The target, an anti-sigma factor antagonist from unclassified Candidatus Omnitrophota: MKIQMTNQGDVSVVELEGELDFHSSPELRSRLGELASKQAPKILIDLKKVGYMDSSGIATFVEAFQKTKRYHGRLILADLTPAVRGIFEIAKLESIFEIATDQDEAMNRFAGKN

The starting antibody Fv: VH: QVQLVQSGAEVKKPGSSVKVSCKASGGFFEIGTISWVRQAPGQGLEWMGWINPEFGLLNYAQKFQGRVIITADESSNTAYMELNSLKSEDTAVYYCAKVDVRIPNRRSYGEYEYTTIWGQGTMVTVSS VL: DIVLTQTPLSLPVSLGDQASISCRSSQSYVESNGYSYVHWYLQKPGQSPKLLIYKTSNRASGVPDRFSGSGSGTDFTLKISRVEAEDLGVYFCSQVYQTFIETFGAGTKLELK

The predicted pose of the binder on its target:
């Protein structure tokens, strides 16, 4: 799992590559925990290069979403690959997460263009 | 690989309740929902609701809201559907089902296939 | 609420025929991601249903390529290019809408003439 973190204005952009599982989720949990501890107002997680995810990986995103919600921050997942989209669909995870088609849509939502 | 095994047939009186179990064997489901669907004799399929036990997600069909309770026990890999205030029109085969995702090549990002796992069905007969 | 209307209710065929089954939705529904979640199932006598086609046109794992799905808006179709004996049974369409709600068509019985 590769994790690249950048800023675009007040948006923390997290780009992931690889598989998100019990081996890789501890590092991601730590990096997202740092953003939440700083009360990052807007977190964008780009999944365009993520080809697989297990329950450990999903729980990492659930934890980050819950922490962000507590300080009224906003977390958006973007660019789900077809495989990860399928995983989210069978588990009904759209009821938990705000999901955008791509980074541009996510940025528009953060800017209040909804 | 994973199988869903349901509890046996039941005969019930109107006004009573039934609780059907659905046990996953060959492993616990990591990701997904267990759905409940029924089929009255000679009739089509009717969705009742689903549960995602790992994240506490649950949804009921409006027709059954207030009469159906769907639960799960992760320690036993078992989901349950309880239907209360039974009527003769509740006579049906009750199925549990899970959709799973097969990803043949995780590097391609675009390849996946759905597959399904259905329980064998549980006949519930409601007669006076 | 969405109602699915399947036609025909009974479809007599000879082995080797093409078969076509229609599923019409009472209103067009497309999820926010652009997909219509229309699925097709086959139920053989005495068996549980099996998924054939998901999300309008995708074959489920292990389903032969003689099965194909298509459609958009309110009109969806399942086609079988060459009917085999193992294909006989009742076909149901379903639609998932508002993310969580599923409804089924009444079924189409594919049977020998």
């Amino acid at each position: 799992m590769k994790i690249q973190m950048t800023n675009q204005g007040d948006v923390s952009v997290v780009e992931l590559e690889g598989e998100l599982d019990f081996h890789s989720s501890p590092e991601l949990r730590s990096r997202l925990g740092e953003l939440a501890s700083k009360q990052a107002p807007k977190i964008l997680i780009d999944l365009k290069k993520v080809g697989y995810m297990d329950s450990s990986g999903i729980a990492t995103f659930v934890e980050a979403f819950q922490k962000t919600k507590r300080y009224h921050g906003r977390l958006i997942l973007a660019d789900l690959t077809p495989a990860v989209r399928g995983i989210f669909e069978i588990a009904k995870l759209e009821s938990i997460f705000e999901i955008a088609t791509d980074q541009d849509e996510a940025m528009n939502r953060f800017a209040g263009k909804n | 690989q994973v199988q869903l095994v349901q509890s046996g047939a039941e005969v019930k009186k109107p006004g009573s309740s039934v609780k059907v179990s659905c046990k996953a064997s060959g492993g616990f489901f990591e990701i997904g929902t267990i759905s409940w669907v029924r089929q009255a004799p000679g009739q089509g399929l009717e969705w009742m609701g689903w549960i995602n036990p790992e994240f506490g997600l649950l949804n009921y069909a409006q027709k059954f809201q207030g009469r159906v309770i769907i639960t799960a026990d992760e320690s036993s890999n078992t989901a349950y559907m309880e239907l209360n205030s039974l009527k003769s029109e509740d006579t049906a085969v009750y199925y549990c089902a899970k959709v799973d995702v097969r990803i043949p090549n995780r590097r391609s990002y675009g390849e996946y296939e759905y597959t399904t796992i259905w329980g064998q069905g549980t006949m519930v007969t409601v007669s006076s | 609420d969405i109602v699915l209307t399947q036609t025909p209710l009974s479809l007599p065929v000879s082995l080797g025929d093409q078969a076509s089954i229609s599923c019409r939705s009472s209103q067009s529904y497309v999820e926010s991601n652009g997909y219509s979640y229309v699925h097709w199932y086959l139920q053989k006598p005495g068996q549980s249903p099996k998924l054939l086609i998901y999300k309008t046109s995708n074959r489920a794992s292990g389903v032969p390529d003689r099965f194909s799905g298509s459609g958009s808006g309110t009109d969806f179709t399942l086609k079988i290019s060459r009917v085999e004996a193992e294909d006989l049974g009742v076909y149901f369409c379903s639609q998932v809408y508002q993310t969580f709600i599923e409804t089924f068509g009444a079924g189409t019985k594919l049977e020998l003439k």

The site centres on target helices bearing Ile58, Ile87 and Ile90, bordered by the charged Glu19, Glu89, Lys92 and Glu94. All structures and binding effects here are computed, not measured. Numbering is sequential along each chain, and each variant is compared with the template, the best design so far.

## Variant 1

Heavy-chain Trp50Tyr replaces a ring against target Lys92, and light-chain Asn33Tyr a residue grazing target Arg85 and Glu89. The variant seems, as modelled, to bind about as strongly as the template, which stays. Tyr50 still meets target Lys92, suggesting either ring serves, while Tyr33 reaches target Arg85 and Ile99.

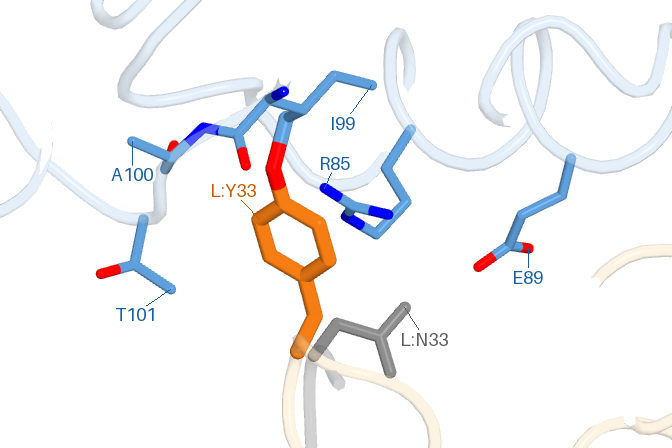
Light-chain Asn33Tyr, old side chain gray and new orange, with target Arg85, Glu89 and Ile99 in blue. The close-ups each come from a single predicted structure, whose polar contacts are dashed; the text counts only contacts that most of the models share.

## Variant 2

Heavy-chain Val101Leu enlarges a residue against target Gly86 and Ile90; light-chain Glu31Arg reverses a charge with no steady partner. The variant gains predicted affinity and becomes the template. Leu101 keeps both contacts, and Arg31 forms a salt bridge with target Glu94. Fuller packing, charge pairing or both may help.

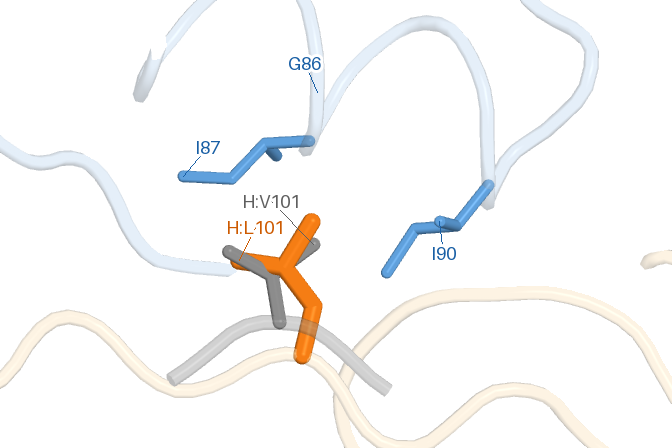
Heavy-chain Val101Leu with target Gly86, Ile87 and Ile90.

## Variant 3

Heavy-chain Glu30Thr and Val99Tyr change residues that respectively brush target Ser55 and rest on target Ile90. Versus the template, the pair is predicted to bind worse and is dropped. Thr30 loses touch, while Tyr99 stays on target Ile90, where its ring may be too bulky.

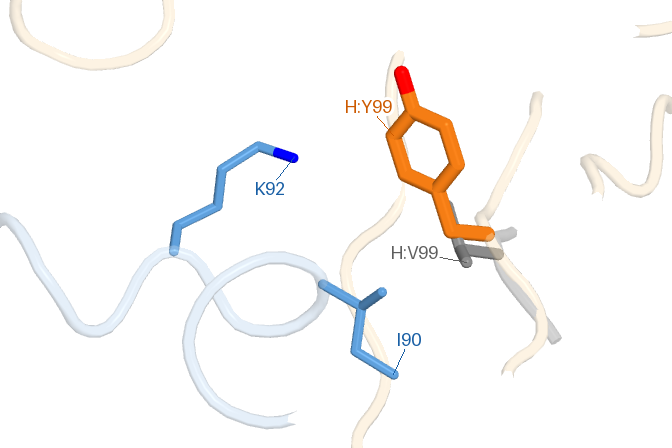
Heavy-chain Val99Tyr with target Ile90 and Lys92.

## Variant 4

Heavy-chain Gly110Asp alters a glycine grazing target Pro82, and heavy-chain Tyr112Thr a ring covering target Pro82 and Ala83. With both mutations, predicted binding goes down sharply, so the template stays. Neither new residue holds a contact, and heavy-chain Ile103 leaves target Ile87. Losing the ring or the glycine's flexibility may unsettle CDR-H3.

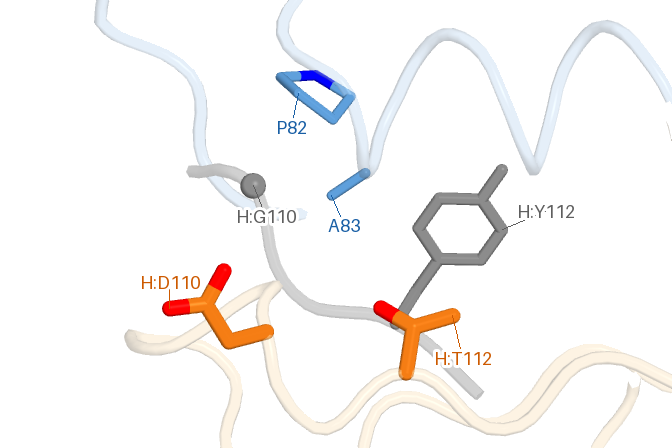
Heavy-chain Tyr112Thr and Gly110Asp with target Pro82 and Ala83.

## Variant 5

Heavy-chain Leu101Phe changes the residue on target Gly86 and Ile90, and heavy-chain Ile103Phe the one on target Tyr52, Ala83 and Ile87. On this prediction, the pair would make binding much weaker, and it is dropped. Both rings keep those contacts, and Phe101 adds target Ala83 and Ile87. Contacts alone do not explain the loss, though two rings may crowd this patch.

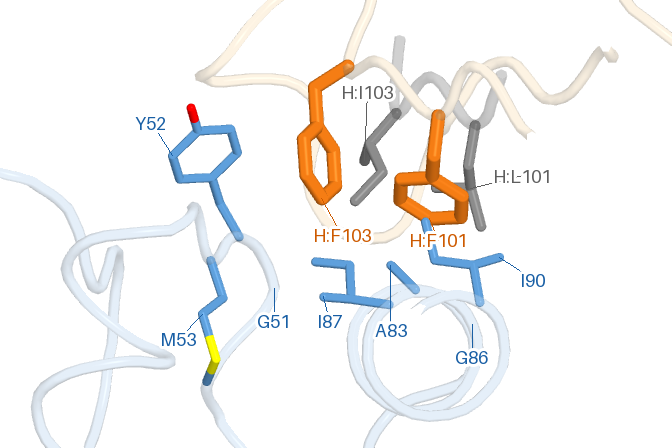
Heavy-chain Ile103Phe and Leu101Phe with target Tyr52, Ala83, Ile87 and Ile90.

## Variant 6

Heavy-chain Glu54Asn alters a residue skimming target Ser55 and Ala59; light-chain Phe100Arg replaces a ring against target Lys92 and Glu94. The mutations are expected to weaken the complex and are not kept. Asn54 has no steady contact, and Arg100 only grazes target Lys92 and Ser95. A positive charge probably suits the lysine less than a ring does.

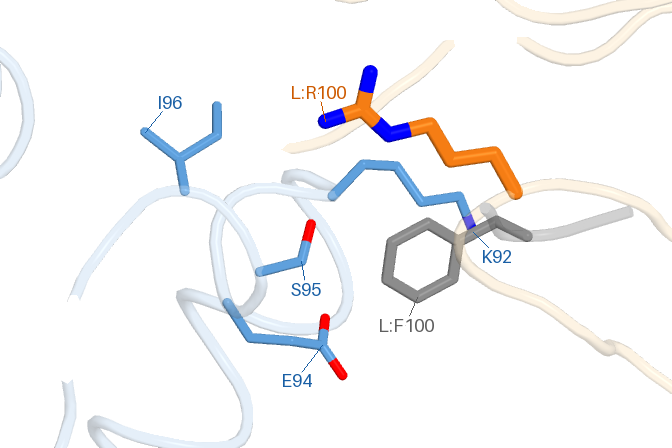
Light-chain Phe100Arg with target Lys92, Glu94 and Ser95.

## Variant 7

Heavy-chain Leu57Gln replaces a leucine on target Ile96. Heavy-chain Arg106Lys replaces an arginine that lies on target Tyr52 and forms a salt bridge with target Glu19. In the model, the variant seems to bind far less strongly than the template, which stays. No reliable pose emerges, so lost hydrophobic or arginine packing is only a guess.

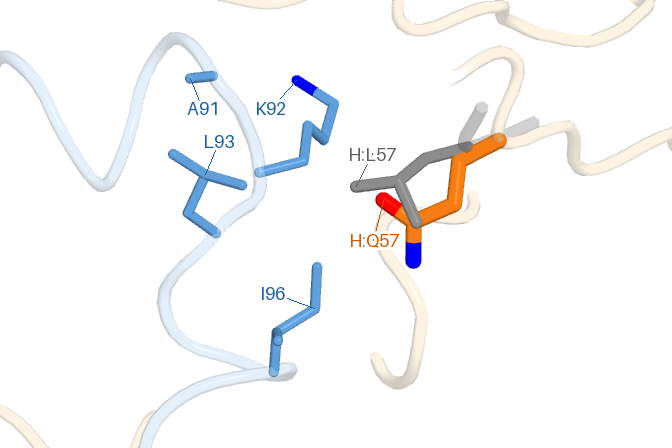
Heavy-chain Leu57Gln, laid onto the earlier design's pose, with target Leu93 and Ile96.

## Variant 8

Heavy-chain Arg106His changes the partner of target Glu19 and Tyr52, while heavy-chain Tyr114Phe removes a hydroxyl from a ring grazing target Ile90. The variant loses predicted affinity and is dropped. Phe114 still only grazes, and His106 keeps both partners but trades the salt bridge for a hydrogen bond. The lost charge, reach or hydroxyl could each matter.

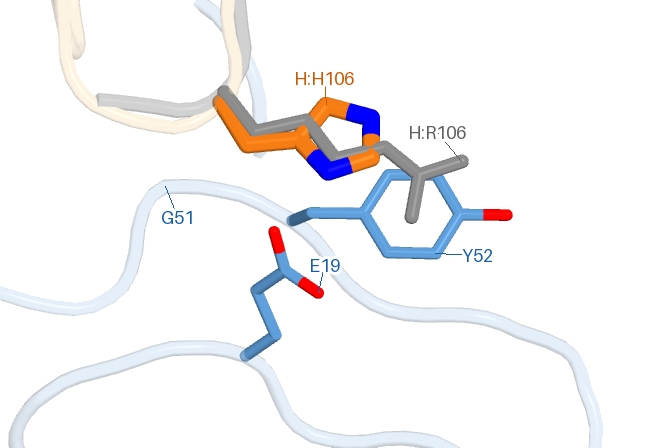
Heavy-chain Arg106His with target Glu19, Gly51 and Tyr52.

## Variant 9

Heavy-chain Ile31Val trims a residue against target Asp54, Ser55, Ile58, Ile87 and Ile90; light-chain Val96Asn changes one without steady contact. Versus the template, the variant is computed to bind better, and it becomes the new template. Val31 keeps all but target Ile90, Asn96 brushes target Lys92, and heavy-chain Glu54 settles on target Ser55. The fit may be easier, but the contacts give no clear explanation.

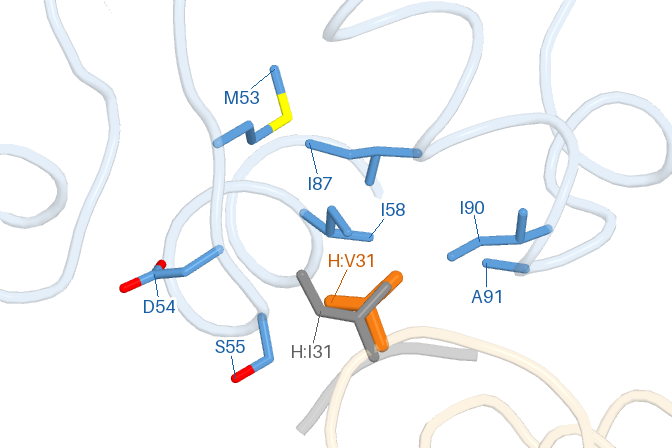
Heavy-chain Ile31Val with target Asp54, Ser55, Ile58, Ile87 and Ile90.

## Variant 10

Heavy-chain Val99Thr alters a valine on target Ile90, and light-chain Asn33Asp a residue currently without a steady partner. If you make both, predicted binding goes down, so the template stays. Thr99 remains on target Ile90, while Asp33 meets target Arg85 but lies near target Glu89. A hydroxyl on a hydrophobic surface and charge repulsion are both plausible costs.

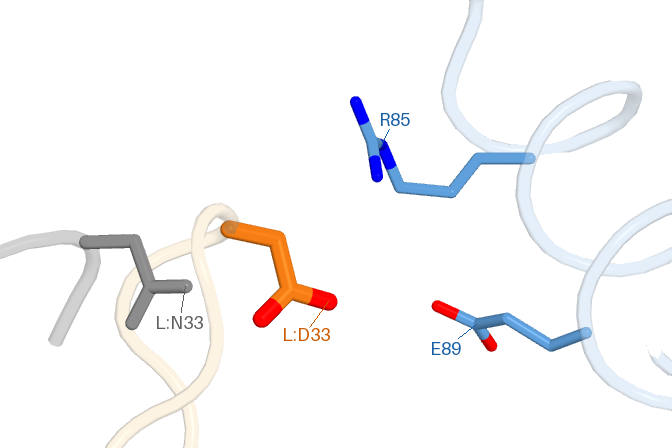
Light-chain Asn33Asp, the old binder laid onto the new pose, with target Arg85 and Glu89.

## Variant 11

Heavy-chain Gly32Trp and Tyr114Phe change residues that lightly touch target Ile90, the glycine also brushing target Ala91. On this prediction, they would make binding weaker, and neither is kept. Phe114 still grazes, Trp32 finds no steady partner, and heavy-chain Thr33 loses its backbone hydrogen bond with target Ile90. The tryptophan's bulk may displace CDR-H1.

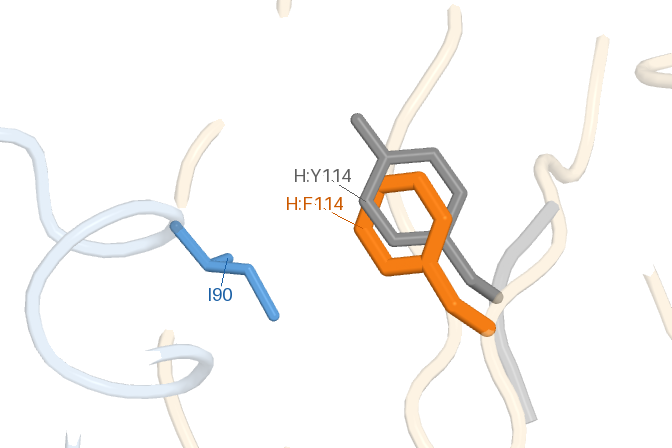
Heavy-chain Tyr114Phe with target Ile90.

## Variant 12

Heavy-chain Asp100Phe and Arg107Ser replace residues with no lasting target contact. They are expected to leave the complex about as stable, and the template stays. Neither new residue engages the target, which probably explains the tolerance.

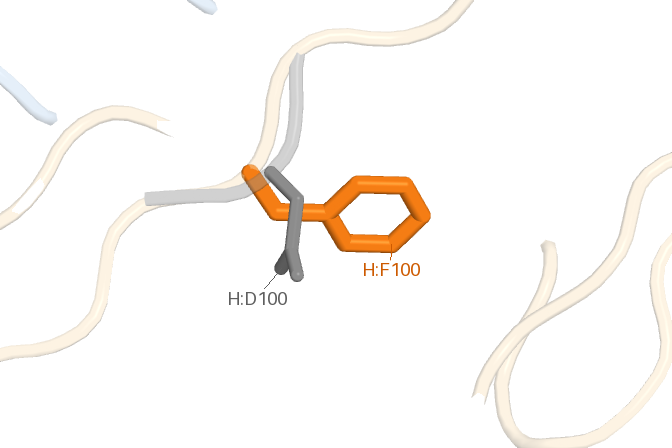
Heavy-chain Asp100Phe, with no target residue close enough to draw.

## Variant 13

Heavy-chain Gly32Ser enlarges the glycine near target Ile90 and Ala91. Heavy-chain Tyr109Gly removes a side chain that lies along target Lys49, Val50, Gly51 and Thr81 and hydrogen-bonds to the Lys49 backbone. As modelled, the variant seems to bind about as strongly as the template, which stays.

Ser32 touches as lightly as before. Gly109 retains only a backbone hydrogen bond with target Ala83, and heavy-chain Arg106 loses its salt bridge. The contacts do not explain why so little changes; perhaps the backbone bond matters more than the ring.

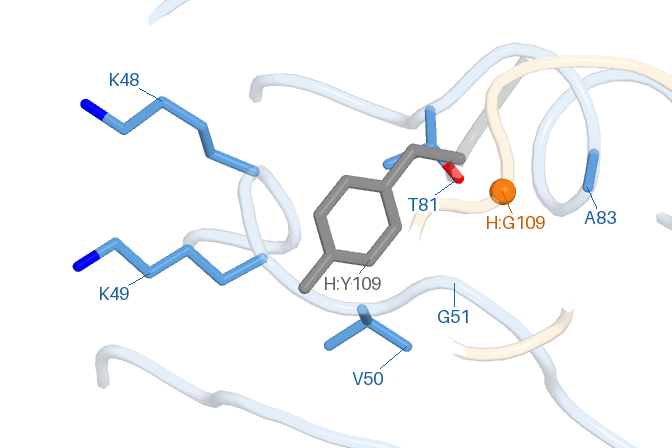
Heavy-chain Tyr109Gly with target Lys49, Val50, Gly51, Thr81 and Ala83.

## Variant 14

Heavy-chain Thr33Lys alters a residue that rests on target Ala91 and Lys92 and shares a backbone hydrogen bond with target Ile90. Heavy-chain Leu101His replaces the leucine on target Gly86 and Ile90. The variant loses much of its predicted affinity and is dropped. It cannot be placed reliably, but a lysine beside target Lys92 and a polar ring on target Ile90 are plausible mismatches.

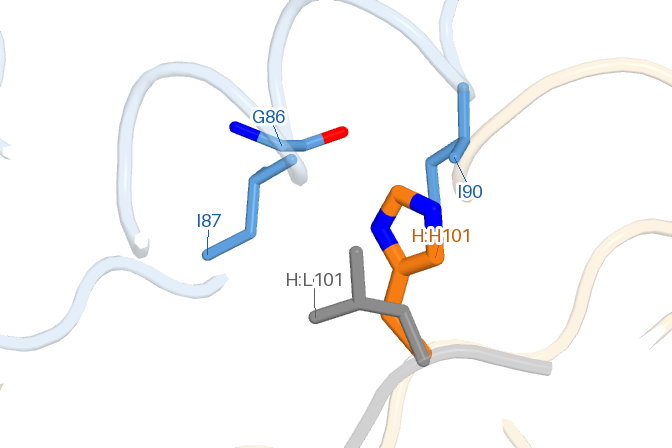
Heavy-chain Leu101His, laid onto the earlier design's pose, with target Gly86, Ile87 and Ile90.

## Final design

The best design overall is variant 9: VH: QVQLVQSGAEVKKPGSSVKVSCKASGGFFEVGTISWVRQAPGQGLEWMGWINPEFGLLNYAQKFQGRVIITADESSNTAYMELNSLKSEDTAVYYCAKVDLRIPNRRSYGEYEYTTIWGQGTMVTVSS VL: DIVLTQTPLSLPVSLGDQASISCRSSQSYVRSNGYSYVHWYLQKPGQSPKLLIYKTSNRASGVPDRFSGSGSGTDFTLKISRVEAEDLGVYFCSQNYQTFIETFGAGTKLELK

It carries heavy-chain Ile31Val and Val101Leu with light-chain Glu31Arg and Val96Asn. It is predicted to bind far better than the start, with moderate confidence in the interface.

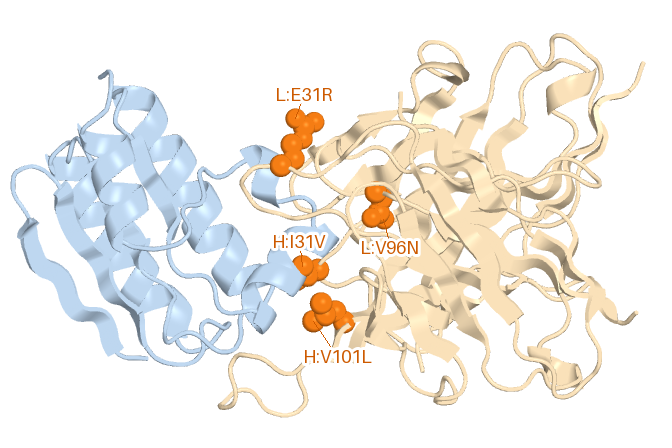
The final complex, target pale blue and binder pale orange, with side chains that differ from the start as orange spheres.

## What the predictions favor

Mutations come in pairs, so single-position preferences are inferences. The predictions favor modest aliphatic side chains at heavy-chain 31, 99, 101 and 103, around target Ile87 and Ile90, with heavy-chain Thr33 supplying a backbone hydrogen bond beside a small residue at 32. Heavy-chain Phe55, never varied, and Leu57 cover the adjoining hydrophobic surface.

At the rim, they favor rings at heavy-chain 50 and 112 and light-chain 100, and arginine at heavy-chain 106, although its salt bridge appears dispensable. Light-chain Arg31 and Asn96 accompany predicted gains but hold no firm contact in the final model. Heavy-chain 100, 107 and 109 tolerate change.

They disfavor bulky or polar replacements around target Ile87 and Ile90, positive charge against target Lys92, and negative charge beside target Glu89.